Substitutions in a nanobody against a Bacillota replicative helicase loader/inhibitor

The target is a replicative helicase loader/inhibitor from Bacillota, and the chain shown may be one domain of it. Proteins that load the replicative helicase help place it on DNA. Everything here, structures and outcomes alike, is computed; no assay stands behind it, and whether any of these designs really binds is unknown.

Target sequence: MTNEQCQKMLDIIVGVYPSFLNGRDPKIVFRAWYRYLKDSDYEDTMKNLDKWIEENTYPPTIRDIKPWDPYAGLRKQ

Starting nanobody: QVQLQESGGGLVQPGGSLRLSCAASGTTYRFGSMGWYRQAPGKERELVASIILGVFSEYAESVEGRFTISRDNVKNTLYLQMNSLKPEDTAMYYCRDIYNDSWGQGTQVTVSS

The predicted pose of the binder on its target:
Amino acid sequence: MTNEQCQKMLDIIVGVYPSFLNGRDPKIVFRAWYRYLKDSDYEDTMKNLDKWIEENTYPPTIRDIKPWDPYAGLRKQ
Amino acid sequence: QVQLQESGGGLVQPGGSLRLSCAASGTTYRFGSMGWYRQAPGKERELVASIILGVFSEYAESVEGRFTISRDNVKNTLYLQMNSLKPEDTAMYYCRDIYNDSWGQGTQVTVSS
């Protein structure tokens, strides 16, 4: 996902879960989430986020919404 | 539907200052990320500054220390204070609402002697 897509995704998370930042520095939170999601597909991540929001009252971690990478083994060739 | 209207562009001498405004109308999201982009003739549109998560700012390296982005949530207005303007800052400047994926129409900034 792009930097802007990460901004939009986190806008949604903060909007749904007002306690998501929990006093943490928003700059540090954004940079950490972008670091781990920049190479993930945006649409697949957003599908996982939508499902998480429908099923859970607490905010996700990165692991809860990061899509599985079916090509991880192939890149090691 | 969010509509964005930029203003405050114009002709200014090198070293001068301008303040751009972007008035948002429609449903607003106070924690939404917003930004300023610019496009010079023959170049691609580039990010100038963002307010991310409505709370912190990031800047392109070429404008850091000279430009300041801010937002007035009461007026639903995004600002770009541009100081120490250079001829290379000449471009059409666009406001963007990242949460709503919306663009303004642009305001021209021209820096020349």

Numbering runs sequentially along each chain, so it does not follow standard antibody schemes. How does the starting design sit? In the modelled complex, all three of its CDR loops lie against helical parts of the target between Glu4 and Arg31. In CDR1, the nanobody's Tyr29 hydrogen-bonds to the backbone of target Asp11 and Gly15, Phe31 rests on Val14, and Ser33 hydrogen-bonds to Asp11 through both its backbone and its side chain while also touching Gln7. In CDR2, Ile52 covers Gln7 and Phe30, Leu53 meets Leu10 and Asp11, Val55 touches Pro26, Phe56 lies over Pro26, Lys27 and Phe30, and Glu58 forms a salt bridge with Arg31. In CDR3, Arg96 forms a salt bridge with Glu4, Ile98 contacts Glu4, Gln7 and Lys8, and Tyr99 contacts Asp11 and Ile12. The framework residue Tyr37 adds a hydrogen bond to Glu4. This design is the first "current lead", the design each mutant is compared with until another replaces it.

1. What happens when two CDR1 residues change together, p.Phe31Trp and p.Ser33Asp? The pair is predicted to be strongly deleterious, and the starting design remains the current lead. Before the change, Phe31 sits against the target's Val14, and Ser33 holds Asp11 by two hydrogen bonds. For the mutant, the model cannot settle on a reliable placement, so its new contacts are unknown. A likely problem is charge: Asp33 would bring a negative side chain close to the target's own negative Asp11. The larger ring at position 31 may matter too, and this pair cannot separate the two.

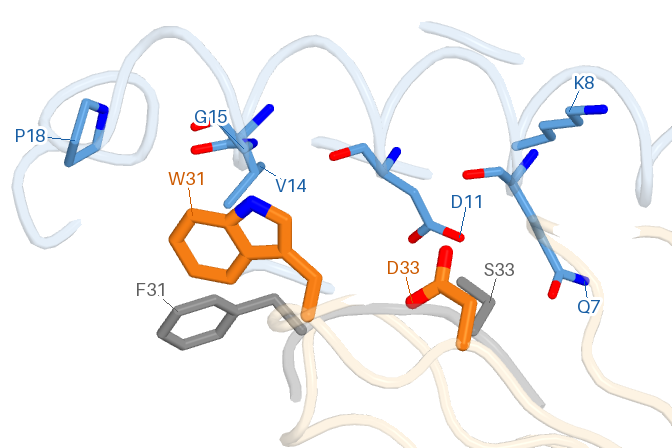
Close-up of p.Phe31Trp and p.Ser33Asp laid onto the earlier design's pose, with the old side chains gray, the new ones orange and the target's residues, including Asp11 and Val14, blue. The close-ups each come from a single predicted structure, whose polar contacts are dashed; the discussion ignores those that don't recur across predictions.

2. Does p.Ser33Asp fare differently when its partner is p.Glu58Asp, in CDR2? This mutant also comes out far behind in the prediction, and the current lead stays as it is. Glu58 starts in a salt bridge with the target's Arg31, and Ser33 in its hydrogen bonds to Asp11. Again no dependable arrangement emerges for the mutant. Aspartate keeps the charge of glutamate but is shorter, so it may reach Arg31 less well, while the Asp33 substitution raises the same concern about like charges as before. Neither substitution can be blamed alone.

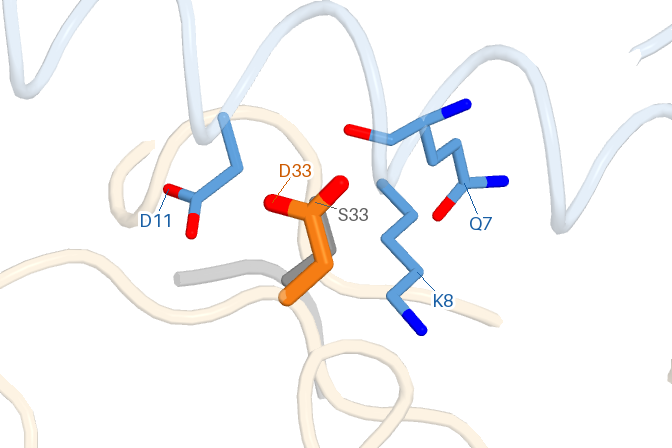
Close-up of p.Ser33Asp, with target residues Gln7, Lys8 and Asp11.

3. Can position 33 do without a polar side chain, as in p.Ser33Val alone? This single substitution is predicted to be strongly deleterious, so the lead is unchanged. The serine it replaces touches the target's Gln7 and uses both backbone and side chain to hydrogen-bond with Asp11. Valine is similar in size but has no side-chain group able to form a hydrogen bond, which probably leaves Asp11 poorly satisfied. The model gives no trustworthy position for the mutant, so the fate of the backbone hydrogen bond cannot be read.

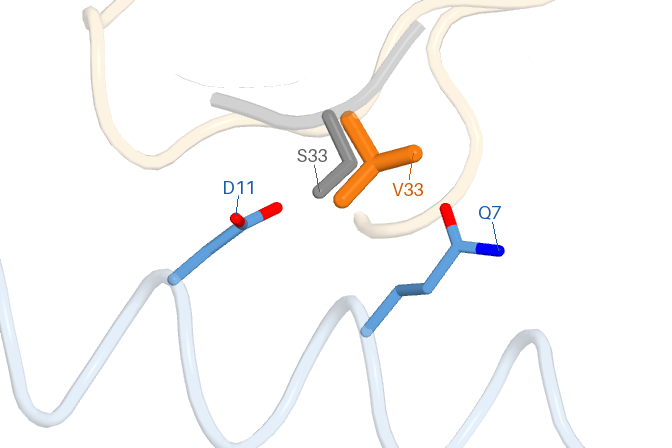
Close-up of p.Ser33Val laid onto the earlier design's pose, with target residues Gln7 and Asp11.

4. Is the aromatic ring in CDR3 needed, or will a branched aliphatic side chain serve, as in p.Tyr99Ile? The substitution is predicted to be neutral, and the current lead is kept. Ile99 still touches the same two target residues as Tyr99 did, Asp11 and Ile12. Elsewhere, the nanobody's Tyr29 loses its hydrogen bond to the backbone of Asp11. Isoleucine is nonpolar and suits a neighbour like Ile12, which may offset that loss.

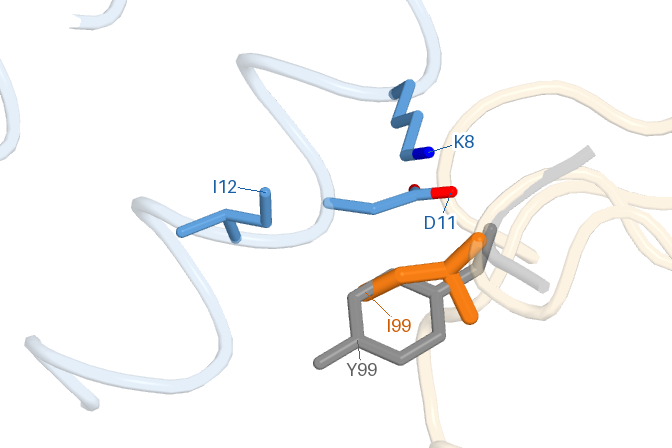
Close-up of p.Tyr99Ile, with target residues Lys8, Asp11 and Ile12.

5. What if two neighbouring CDR3 residues change at once, p.Ile98Val and p.Tyr99Leu? The pair is predicted to be beneficial, and this mutant becomes the current lead, carrying both substitutions forward. Val98 touches the same target residues as Ile98 did: Glu4, Gln7 and Lys8. Leu99 likewise stays on Asp11 and Ile12, as Tyr99 did. The list of contacts therefore does not explain the gain, and the two substitutions are not tested apart. What can be said is that both positions stay nonpolar and keep their neighbours.

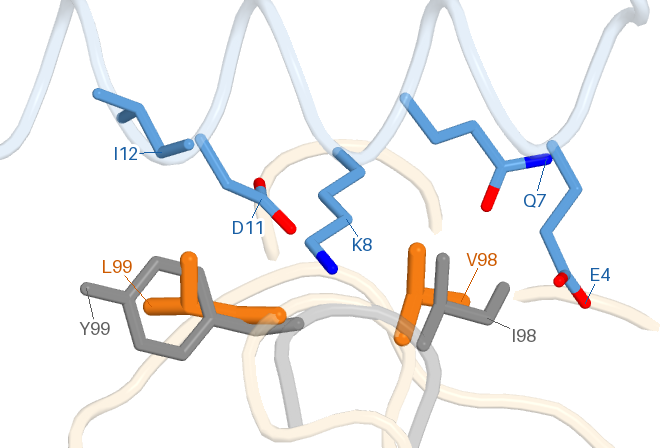
Close-up of p.Ile98Val and p.Tyr99Leu, with target residues Glu4, Gln7, Lys8, Asp11 and Ile12.

6. How does the lead respond to p.Gly32Lys in CDR1 together with p.Phe56Tyr in CDR2? The mutant comes out behind in the prediction, by a plain margin, and is not carried forward. Position 32 has only a marginal contact with the target's Asp11, both before and after. Tyr56 stays on Lys27 and Phe30 and gains a hydrogen bond to Arg31, but leaves Pro26. Around it, Glu58 gives up its salt bridge with Arg31 and hydrogen-bonds to Asn3 instead, while Leu53 shifts from Asp11 to Pro26. The lost charge pairing may outweigh the new hydrogen bonds, though the share of each substitution is unknown.

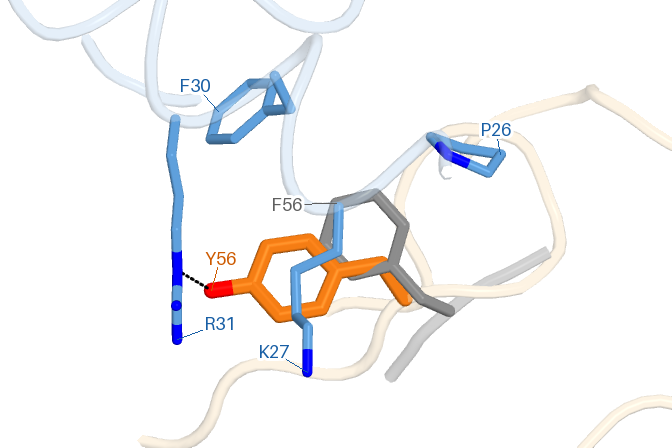
Close-up of p.Phe56Tyr, with target residues Pro26, Lys27, Phe30 and Arg31.

7. What follows when p.Phe56His in CDR2 is joined by p.Leu99Thr in CDR3? The pair is predicted to be strongly deleterious, and the current lead stands. In the lead, Phe56 covers the target's Pro26, Lys27 and Phe30, and Leu99 rests on Asp11 and Ile12. The mutant's placement is too uncertain to show what replaces those contacts. Both substitutions swap a nonpolar side chain for a more polar one, which probably weakens two greasy contacts at once, but their effects cannot be told apart.

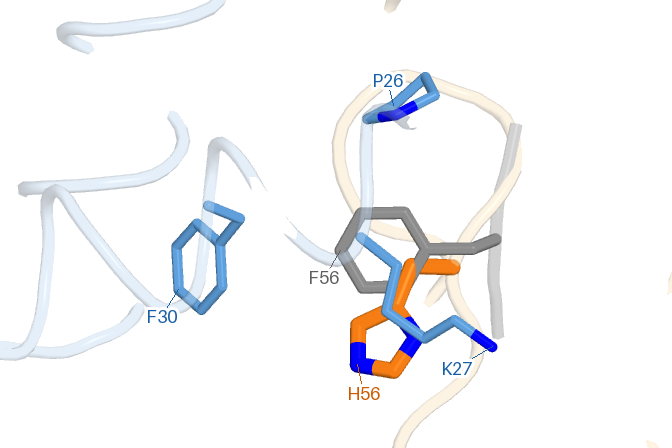
Close-up of p.Phe56His, with target residues Pro26, Lys27 and Phe30.

8. Does p.Arg30His, in CDR1, make a difference? It is predicted to be neutral, so the current lead does not change. Neither Arg30 nor His30 makes a lasting contact with the target. The adjacent Phe31 does gain contacts with Val14 and Gly15, yet the prediction does not improve. Since position 30 itself leaves the target alone, its side chain probably has little direct influence here.

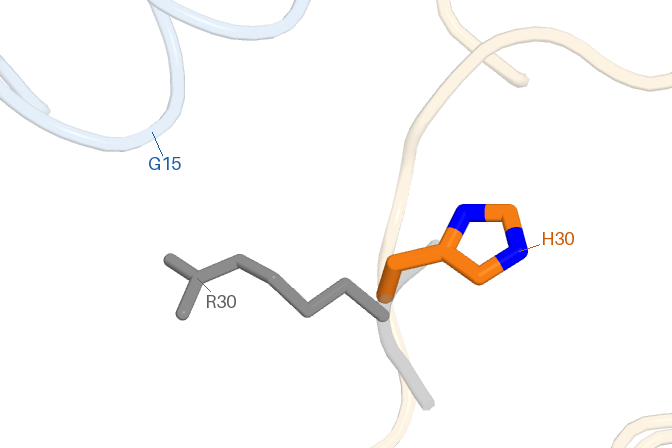
Close-up of p.Arg30His, with target residue Gly15.

9. What about p.Arg30Tyr in CDR1 combined with p.Leu53Asn in CDR2? This mutant falls far behind in the prediction and is set aside. Arg30 has no steady contact to lose, whereas Leu53 touches the target's Leu10 and Asp11. No reliable pose is available for the mutant. Asparagine is polar and a poor match for Leu10, so the change at position 53 is a plausible source of trouble, although Tyr30 is not cleared by this test.

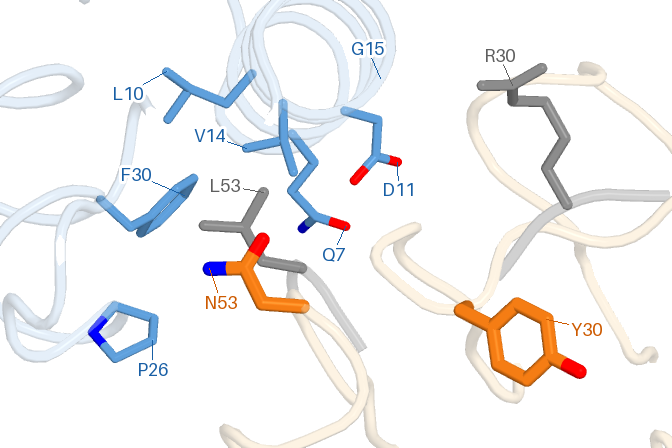
Close-up of p.Arg30Tyr and p.Leu53Asn laid onto the earlier design's pose, with target residues including Leu10, Asp11 and Val14.

10. Would a longer nonpolar side chain suit CDR2, as in p.Val55Met? The substitution is predicted to be beneficial, and the mutant becomes the new current lead, adding Met55 to Val98 and Leu99. Val55 touches only the target's Pro26. Met55 keeps that contact and also meets Leu21. Methionine is longer than valine and still nonpolar, so the extra contact with a nonpolar leucine is a reasonable explanation for the gain.

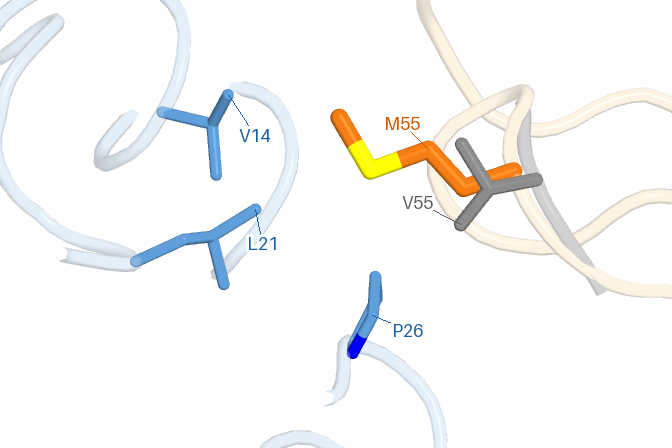
Close-up of p.Val55Met, with target residues Val14, Leu21 and Pro26.

11. Do p.Ser57Thr in CDR2 and p.Asn100Arg in CDR3 alter the lead's prospects? Together they are predicted to be neutral, and the lead is retained. Neither position makes a steady contact with the target before or after the change, even with the larger, positively charged Arg100. With no direct contact gained or lost, a flat result is what one would expect.

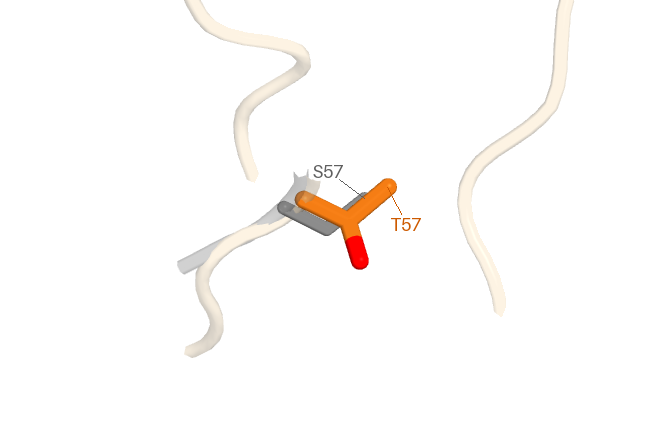
Close-up of p.Ser57Thr, with no target residue close enough to be drawn.

12. Can the interface accept two acidic side chains, p.Ile52Asp in CDR2 and p.Val98Asp in CDR3? The double substitution is predicted to be strongly deleterious, leaving the lead in place. Ile52 lies against the target's Gln7 and Phe30, and Val98 against Glu4, Gln7 and Lys8. The mutant's pose is unresolved. Charged aspartate is a poor replacement for a nonpolar side chain in contact with Phe30, and at position 98 it would also sit near the negative Glu4; which of the two does more harm is not known.

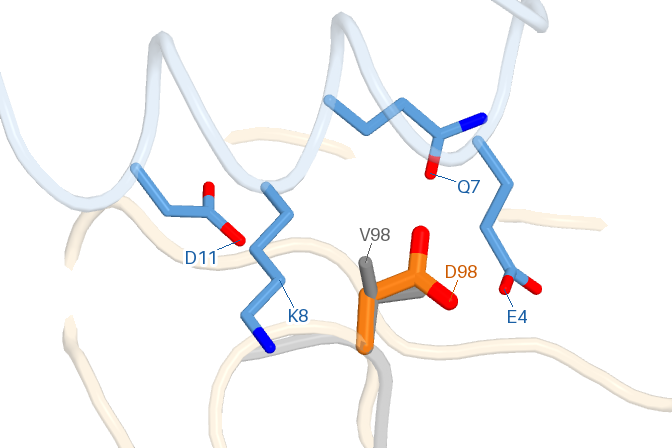
Close-up of p.Val98Asp laid onto the earlier design's pose, with target residues Glu4, Gln7, Lys8 and Asp11.

13. Are uncharged polar residues any easier to accommodate, as in p.Ile52Thr with p.Leu99Asn? This mutant too comes out far behind in the prediction, and nothing is carried forward. The lead's Ile52 covers Gln7 and Phe30 on the target, while its Leu99 covers Asp11 and Ile12. What the new residues touch is unclear, because the model does not commit to a pose. Both changes cut nonpolar character where the target offers Phe30 and Ile12, a likely cost that the pair cannot divide between them.

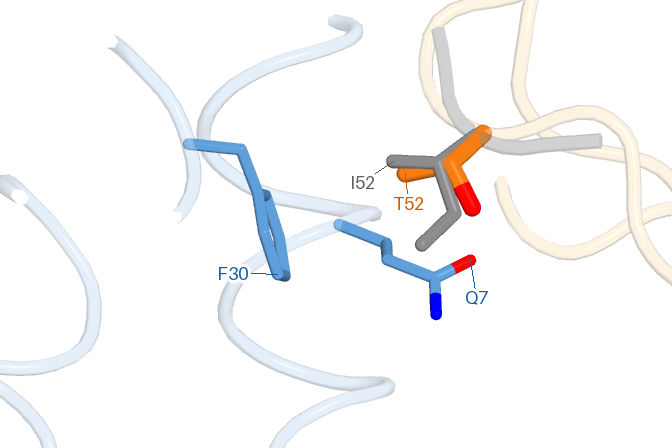
Close-up of p.Ile52Thr, with target residues Gln7 and Phe30.

14. What does p.Asp101Tyr do near the end of CDR3? Although a single change, it is predicted to be strongly deleterious, and the lead remains. Asp101 has only a glancing contact with the target's Lys8. Tyr101 lies against Lys8 and hydrogen-bonds to Tyr42, and Leu99 gains both a contact and a backbone hydrogen bond to Lys8 while losing its contact with Asp11. More contacts appear than vanish, so they do not account for the drop. Losing a negative charge near the positive Lys8 may contribute.

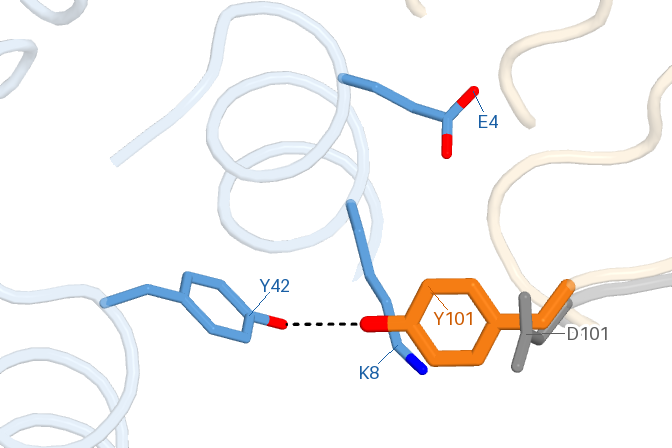
Close-up of p.Asp101Tyr, with target residues Glu4, Lys8 and Tyr42.

15. Does CDR2 tolerate aromatic residues at both positions in p.Leu53Phe with p.Phe56Tyr? The pair is predicted to be strongly deleterious, and the current lead holds. Leu53 normally meets the target's Leu10 and Asp11, and Phe56 meets Pro26, Lys27 and Phe30. No firm pose is available for comparison. Phenylalanine is bulkier than leucine and may not fit the same space, while the tyrosine adds a polar group to a largely nonpolar contact; the test does not separate them.

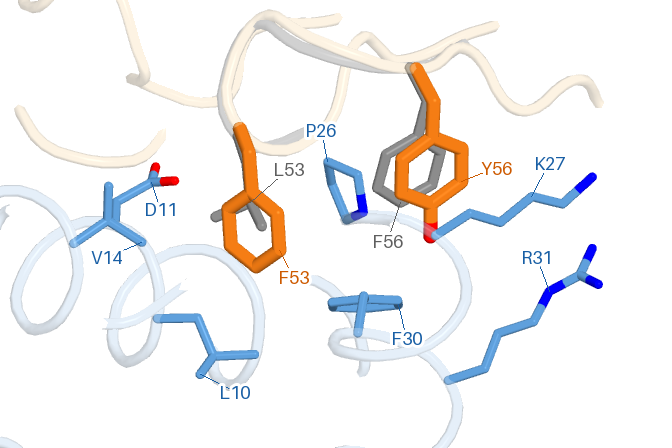
Close-up of p.Leu53Phe and p.Phe56Tyr, with target residues including Leu10, Asp11, Pro26, Lys27 and Phe30.

16. And if CDR2 stays entirely nonpolar, with p.Ile52Leu and p.Phe56Leu? Even so, the mutant falls far behind in the prediction, and the lead is unchanged. Ile52 touches Gln7 and Phe30 on the target, and Phe56 touches Pro26, Lys27 and Phe30. The mutant's own contacts cannot be read with any confidence. Leu56 lacks the aromatic ring of Phe56 and is smaller, which may leave Pro26 and Phe30 less well covered, though the altered shape at position 52 could also play a part.

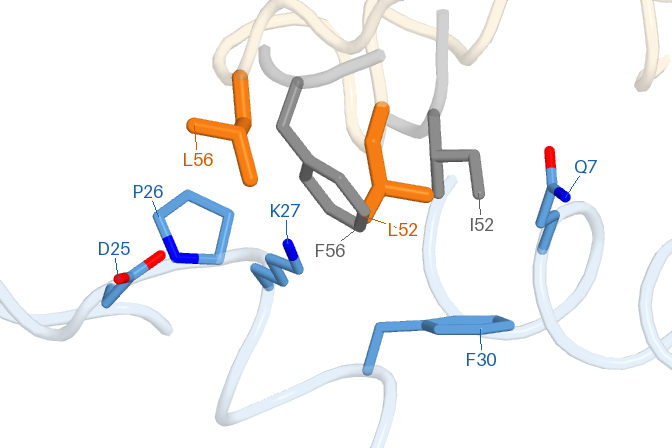
Close-up of p.Ile52Leu and p.Phe56Leu, with target residues including Gln7, Pro26, Lys27 and Phe30.

The best design overall is therefore the mutant with p.Val55Met, p.Ile98Val and p.Tyr99Leu. It is predicted to be far better than the starting design, and its modelled interface carries moderate confidence.

Final nanobody: QVQLQESGGGLVQPGGSLRLSCAASGTTYRFGSMGWYRQAPGKERELVASIILGMFSEYAESVEGRFTISRDNVKNTLYLQMNSLKPEDTAMYYCRDVLNDSWGQGTQVTVSS

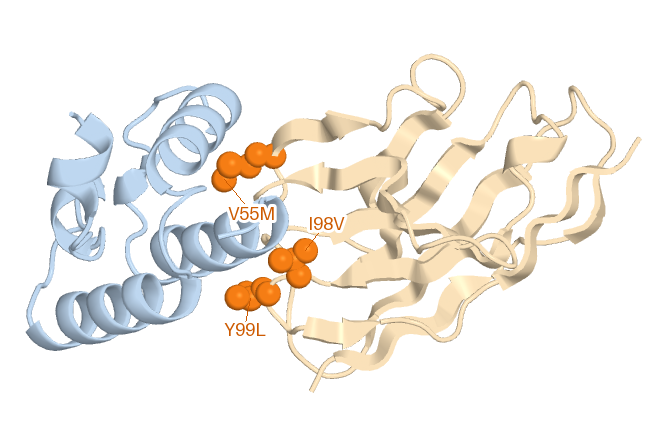
The whole final complex, with the target pale blue, the nanobody pale orange and the side chains that differ from the start shown as orange spheres.

What does this target want from a binder? The predictions favor a nonpolar core framed by a few polar and charged contacts. In CDR2, they favor isoleucine at 52, leucine at 53 and phenylalanine at 56, facing Gln7, Leu10, Pro26 and Phe30 on the target. Every replacement tried at these three positions comes out behind, but always alongside another substitution, so the evidence for each is suggestive. Position 55 is clearer: methionine, tested alone, is favored over valine and reaches Leu21 as well as Pro26.

In CDR3, the favored pair is valine at 98 and leucine at 99. Isoleucine in place of tyrosine at 99 is neutral on its own, while threonine and asparagine there, and aspartate at 98, appear only in pairs that do badly. Keeping Asp101 is also favored, even though its contact is slight.

Around this core, position 33 needs a small side chain that can hydrogen-bond with Asp11. Valine fails there alone, and aspartate fails in both pairs that include it. Glu58 pairs with Arg31, and shortening it to aspartate is not supported, though that was tested only beside a change at 33. Arg96 and Tyr37 both engage Glu4; neither was varied, so keeping them rests on their contacts alone. Positions 57 and 100 seem free to change, as does 30 at least to histidine. The main things to avoid are polar or charged side chains in the nonpolar core, added negative charge beside Asp11, and the assumption that more contacts always mean a better prediction.